Mutations in a nanobody designed against a bacterial BFN domain-containing protein

The starting design was a 123-residue nanobody (VHH) that sat against its target, a bacterial BFN domain-containing protein, mainly through CDR3, with further contacts from CDR2 and the framework. All structures and binding outcomes here were computed, not measured.

Target sequence: MIRSILFTLLLAGAGWSIALAEEASSKSSEPVKIADVKVRLSDHGPVVLLQAEGKAIPIFVDLTVALSIQGALNHEKLSRPLTHDLMHTILESYGGTVTQTIITLKDGTYYGALTVAVRGDTKVFDSRSSDSIALAIHFNAPIIVSRELLDSAGRTVEAPKREDL

Starting design: EVQLLESGGGEVQPGGSLRLSCAASGFTFSDSDMSWYRQAPGKQREWVSTISFDGRTYYAESVKGRFTISRDNAKNTLYLQMSSLRAEDTAVYYCAKVKGGTGDSPTPPEFYWGQGTLVTVKP

Predicted complex (target, then binder):
């Protein structure tokens, strides 16, 4: 028959079982900061790799935004600003910064919750994950995923590999 | 049914030029981003160039300044003008369109591909 969860049977009351369940749920939502971002161009299209803790989360994105992310990673200065370059300039001109983005996966689509601060006023904007990643790179802001997302979507990075684009 | 048909490949001397065409049907061409990919023997297929629905152009570093992508929405045709061709440009060239996507995704997008046209740059 179904095995009981050990901590539920060991406690005197429902309060302890609830507290343990809340602690476990809290750890699955624990934020993990992405350590590195890479862009790859392959026969399957462009992919952004979010790397943390020996794992990489692949996010398949539009070519134009992948190139924008790569340009930001390489600190490239183009003769004309692209969309994310312009957004960076506009935000800075009003004293704004991007302070973080939180990447989530919902119904087969990645989203970015982009936090913007302007003179102490903070707002969160919904965006494509790729747009929020591009902006976070421009502002040197952390890119964050939940522990659960890293564990479920992350793929193990094994041996040291050649440098990507 | 989406169809992509490449033409214009052939043999050319180093430094020569070719113009590839891709006749498109089965979708609204003017609303679609269109791309060229290439695959050399024994190599992975690689991105060459993209033109957005609104005419913005993007190029792989290896072809910048030598290749020009363009589109004719009235003829539903994508073009790749190749000049200053080199031996490393020898490949089968594919016209490509992303098959309806969901945006940022954990899985690769599917592509519609043409059958390809062979470009050979003589040594």

Residues are numbered sequentially along each chain, not by an antibody scheme. In CDR3, binder D104 lay against target I59 and S130, hydrogen-bonded to the side chains and backbone of the helical S129 and S130, and made a backbone hydrogen bond with target Y110. The backbone of binder S105 paired with that of target F60, on a strand, and binder P106 rested on target L105 and Y110. Binder P108 touched target H44 and F60, while binder P109 met F60 and binder F111 met H44. Outside CDR3, binder W47, T50 and Y58 contacted target L41, L63 and L67, respectively.

Step 1. In simulations of the complex, the variant with T to F at position 50 and D to Y at position 104 was predicted to bind far less favorably than the starting design. Binder T50, in CDR2, had rested on target L63, and binder D104 had hydrogen-bonded to target S129 and S130. The variant could not be placed reliably. Either aromatic ring may have been too large for its site, but their effects could not be separated.

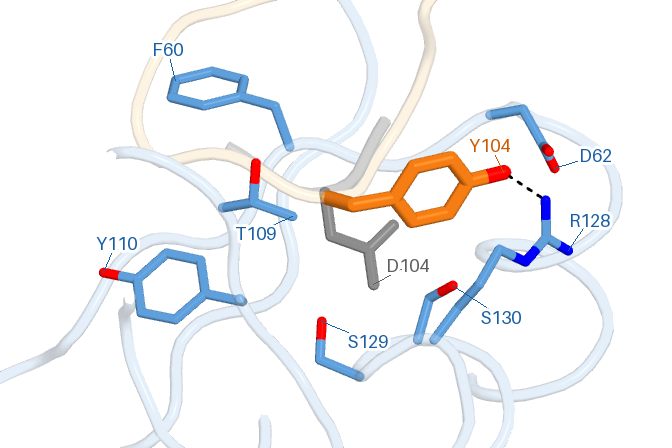
D to Y at position 104, near target Y110, S129 and S130, with the old side chain in gray, the new one in orange and target residues in blue. In every panel, a dashed line is a polar contact in that particular model; the text counts only contacts that most of the models share.

Step 2. When D to L at position 104 and P to Y at position 106 were introduced, the predicted complex was much weaker. No dependable pose emerged. Leucine resembles aspartate in shape, but its side chain cannot hydrogen-bond to the target serines, a plausible cause of the loss. Replacing the proline that had rested on target L105 and Y110 may also have contributed.

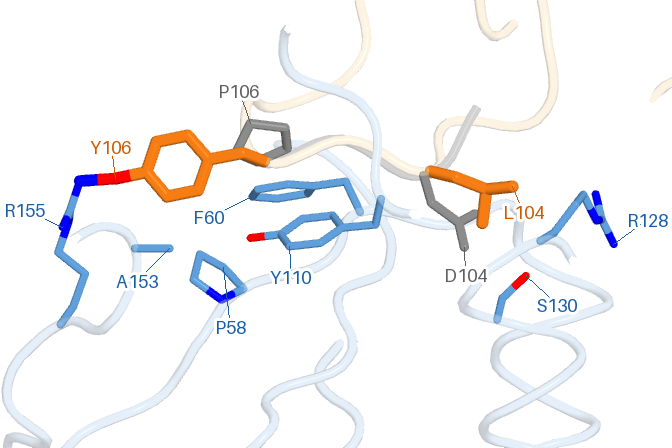
D to L at position 104 and P to Y at position 106, with target P58, F60, Y110 and S130.

Step 3. According to the model, G to L at position 103 with D to Y at position 104 likely diminished binding, so the starting design remained the running best. Binder G103 had only grazed target F60, and the variant's placement was too uncertain to assign new contacts. Loss of the aspartate's hydrogen bonds was again a possible cause, confounded by the second mutation.

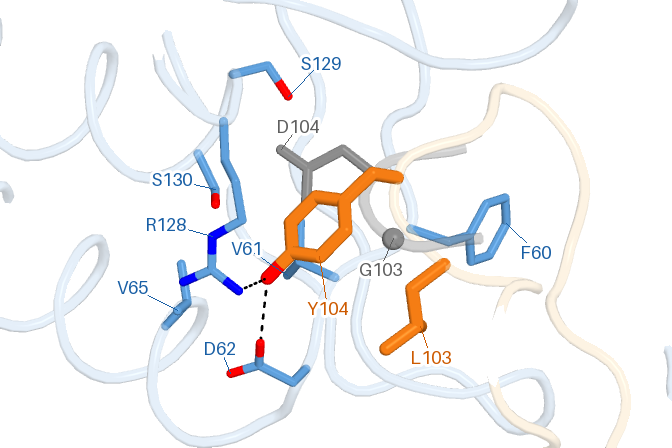
G to L at position 103 and D to Y at position 104, with target F60, V61, S129 and S130.

Step 4. In simulations, the variant with G to P at position 103 and P to R at position 106 was predicted to bind more favorably than the running best, and both mutations were carried forward. Binder R106 kept the contacts with target L105 and Y110, and added packing and a backbone hydrogen bond with target G108, in a loop. Unlike proline, arginine has a backbone NH to donate, which may explain the new bond. Binder P103 only brushed target T109 but could have stiffened CDR3. Neither mutation was tested alone.

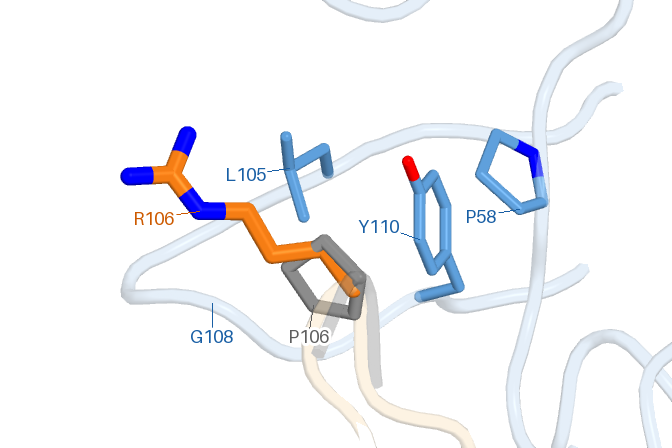
P to R at position 106, with target P58, L105, G108 and Y110.

Step 5. With P to Y at position 108, the modelled complex was much weaker than that of the running best. The tyrosine lay against target H44 and F60, as the proline had, so the contacts did not explain the drop. Proline's compact ring or its restraint on the CDR3 backbone may have mattered.

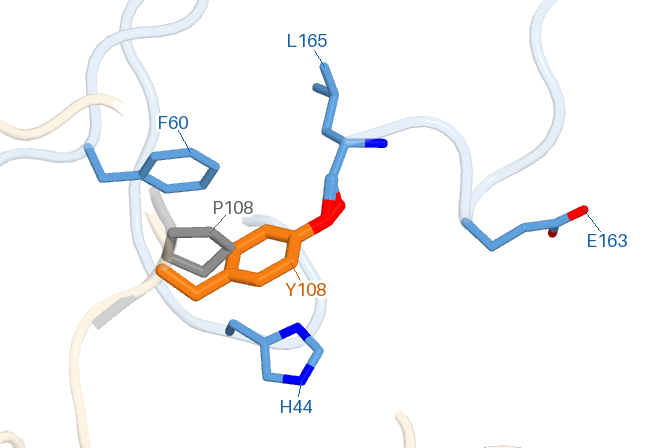
P to Y at position 108, with target H44, F60, E163 and L165.

Step 6. The model indicated that R to N at position 56 likely reduced binding. This CDR2 arginine had made marginal contact with target L82, whereas the shorter asparagine had no steady partner. Binder Y37 lost its contact with target D43, although binder R45 gained a backbone hydrogen bond there, and binder W47 and F111 picked up target L63 and G45, respectively. These mixed changes offered no clear cause.

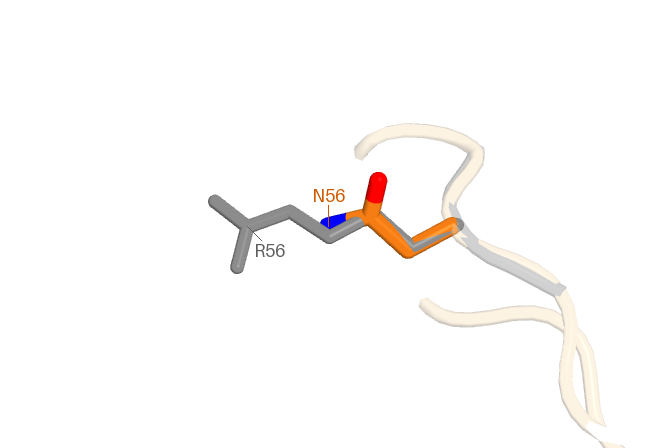
R to N at position 56, with the old binder laid onto the new pose and no target residue close enough to be drawn.

Step 7. The variant with P to G at position 109 was computed to bind less favorably than the running best. The proline's packing against target F60 gave way to a backbone hydrogen bond with target H44, and binder F111 gained contact with target G45. These gains apparently did not make up for the lost nonpolar contact or a more flexible CDR3.

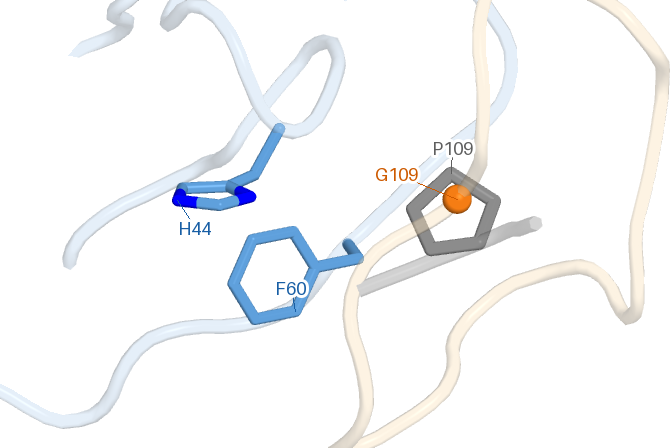
P to G at position 109, with target H44 and F60.

Step 8. When D to T at position 104 was introduced, the computed complex was much weaker. The variant had no reliable pose, and here the loss could be assigned to position 104 alone. Threonine is polar but uncharged and branched near the backbone, and probably could not reproduce the carboxylate's hydrogen bonds to target S129 and S130.

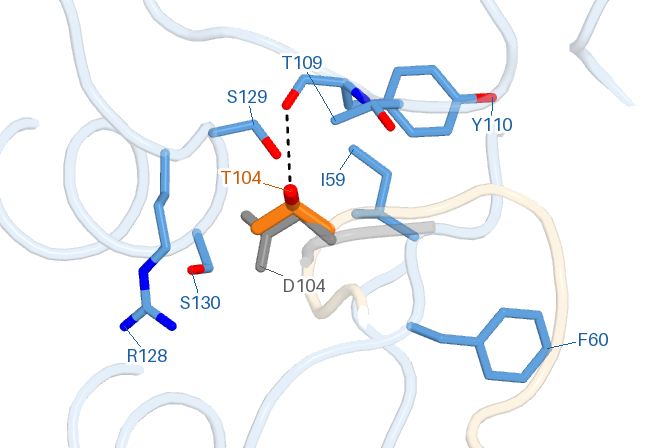
D to T at position 104, with target I59, Y110, S129 and S130.

Step 9. By the model's account, S to T at position 105 likely enhanced binding, and this variant became the running best. The backbone hydrogen bond with target F60 persisted, while binder R106 lost its packing on target Y110, so the contacts did not account for the gain. Threonine's preference for an extended backbone may have suited pairing with the target strand.

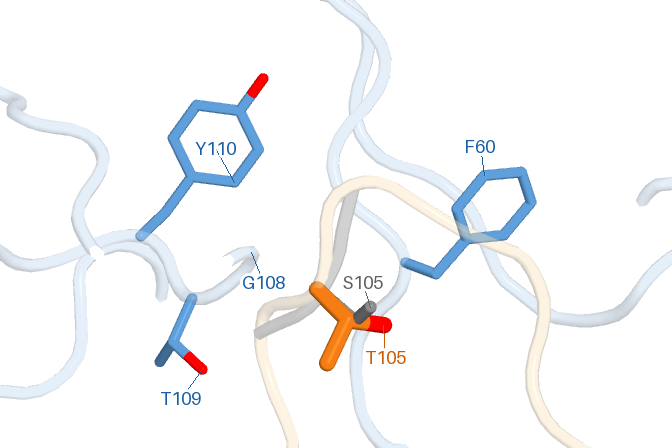
S to T at position 105, with target F60, G108, T109 and Y110.

Step 10. In simulations, the variant with F to Y at position 111 was predicted to bind less favorably than the running best. The ring still lay on target H44, and the added hydroxyl hydrogen-bonded to the backbone of target G45. One possibility is that removing water from the hydroxyl cost more than the new bond returned.

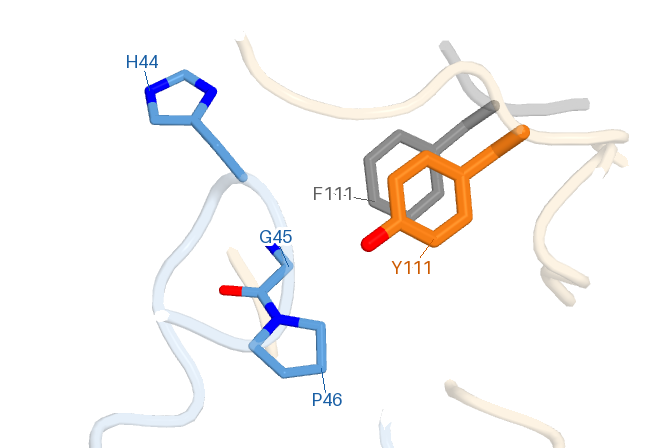
F to Y at position 111, with target H44, G45 and P46.

Step 11. When G to L at position 101 and T to S at position 105 were introduced, the predicted complex was tighter, and both were carried forward. Binder G101 had lacked any steady contact, and L101 only skimmed target D62. The restored S105 kept its backbone bond with target F60, while binder D104 lost one to that residue. This variant differed from the lower-ranked step 4 design only by L101, which pointed to the leucine as beneficial. Its contact was too slight to explain why, but replacing glycine may have steadied CDR3.

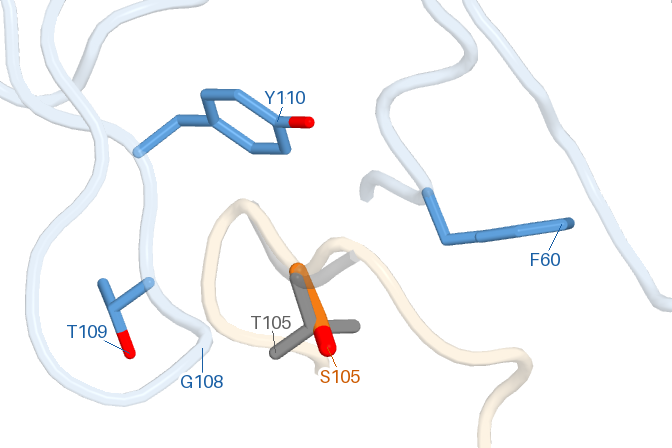
T to S at position 105, with target F60, G108, T109 and Y110.

Step 12. According to the model, P to Q at position 108 likely diminished binding by a large margin. The glutamine kept the packing on target H44 and F60 and added a hydrogen bond to H44, and binder D104 regained its backbone bond with target F60. However, binder W47 lost a hydrogen bond to target D43, and binder Y58 lost contact with target L41. Together with step 5, this suggested that proline's shape mattered more than added bulk or polarity.

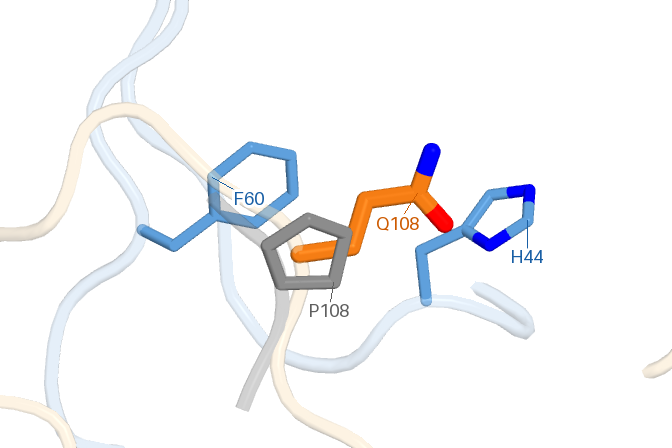
P to Q at position 108, with target H44 and F60.

Step 13. The variant with P to V at position 103 and F to Q at position 111 was expected, from simulations, to bind far less favorably than the running best. Valine, like the proline in the running best, lightly touched target F60 and T109. Binder Q111 gave up the ring's packing on target H44 and scarcely reached target D43. That was the more visible change, but a looser backbone at position 103 could also have contributed.

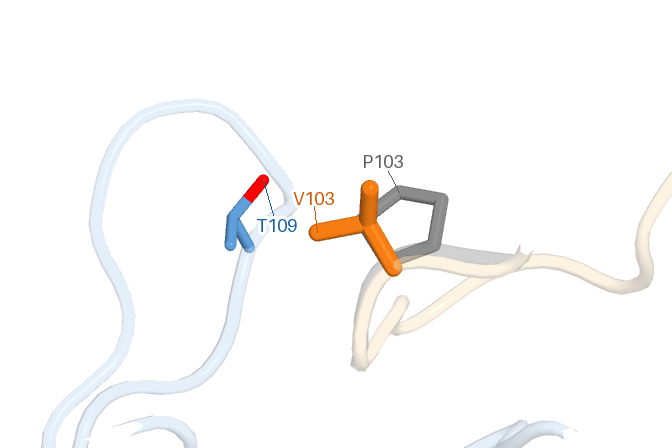
P to V at position 103, with target T109.

Step 14. With P to Q at position 109, the modelled complex was much weaker. Like glycine in step 7, glutamine exchanged packing on target F60 for a backbone hydrogen bond with target H44, and it also lay against target G45. The pose shifted: binder D33 and Y58 lost contact with target L63 and L41, respectively, and binder W47 lost its hydrogen bond to target D43. The proline may therefore have helped to position the whole nanobody.

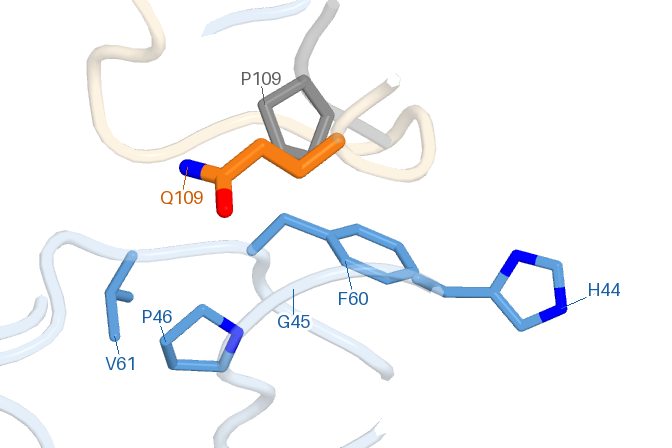
P to Q at position 109, with target H44, G45 and F60.

Step 15. The model indicated that T to R at position 107 likely had no appreciable effect on binding, and the running best was retained. Both residues made only glancing contact with target F60, suggesting that this CDR3 side chain contributed little to the interface.

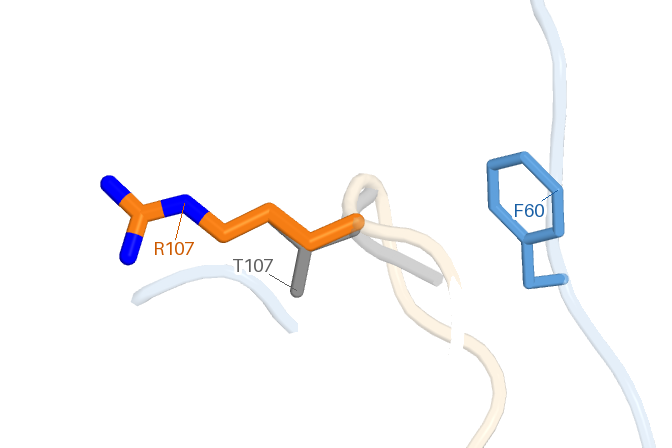
T to R at position 107, with target F60.

The best design overall came from step 11 and was predicted to bind far more favorably than the start, with a confidently modelled interface. It carried G to L at position 101, G to P at position 103 and P to R at position 106.

Final design: EVQLLESGGGEVQPGGSLRLSCAASGFTFSDSDMSWYRQAPGKQREWVSTISFDGRTYYAESVKGRFTISRDNAKNTLYLQMSSLRAEDTAVYYCAKVKGLTPDSRTPPEFYWGQGTLVTVKP

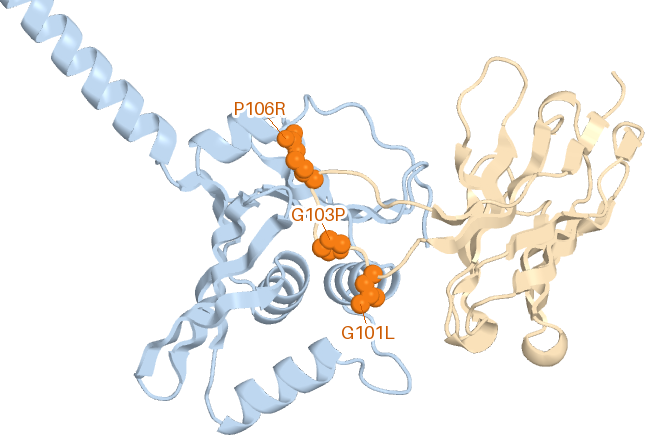
The whole final complex, with the target in pale blue, the binder in pale orange and the side chains that differ from the start as orange spheres.

Against this target, the predictions favored a CDR3 anchored by aspartate at position 104, hydrogen-bonded to target S129 and S130. Serine or threonine at position 105 maintained backbone pairing with target F60. Prolines at positions 108 and 109 and phenylalanine at position 111 were preferred over the surface formed by target H44 and F60. The predictions also favored leucine over glycine at position 101 and, as a pair, binder P103 and R106, with the arginine against target L105, G108 and Y110. Outside CDR3, binder D33, Y37, W47, R56 and Y58 covered target L41, D43, L63 and L67. Of these binder residues only R56 was varied, and it was preferred to asparagine.

The predictions argued against replacing binder D104, P108, P109 or F111, whereas position 107 tolerated arginine. They also argued against trading a fitted nonpolar residue for an extra hydrogen bond, since variants at positions 108, 109 and 111 each gained one and were still computed to bind less well.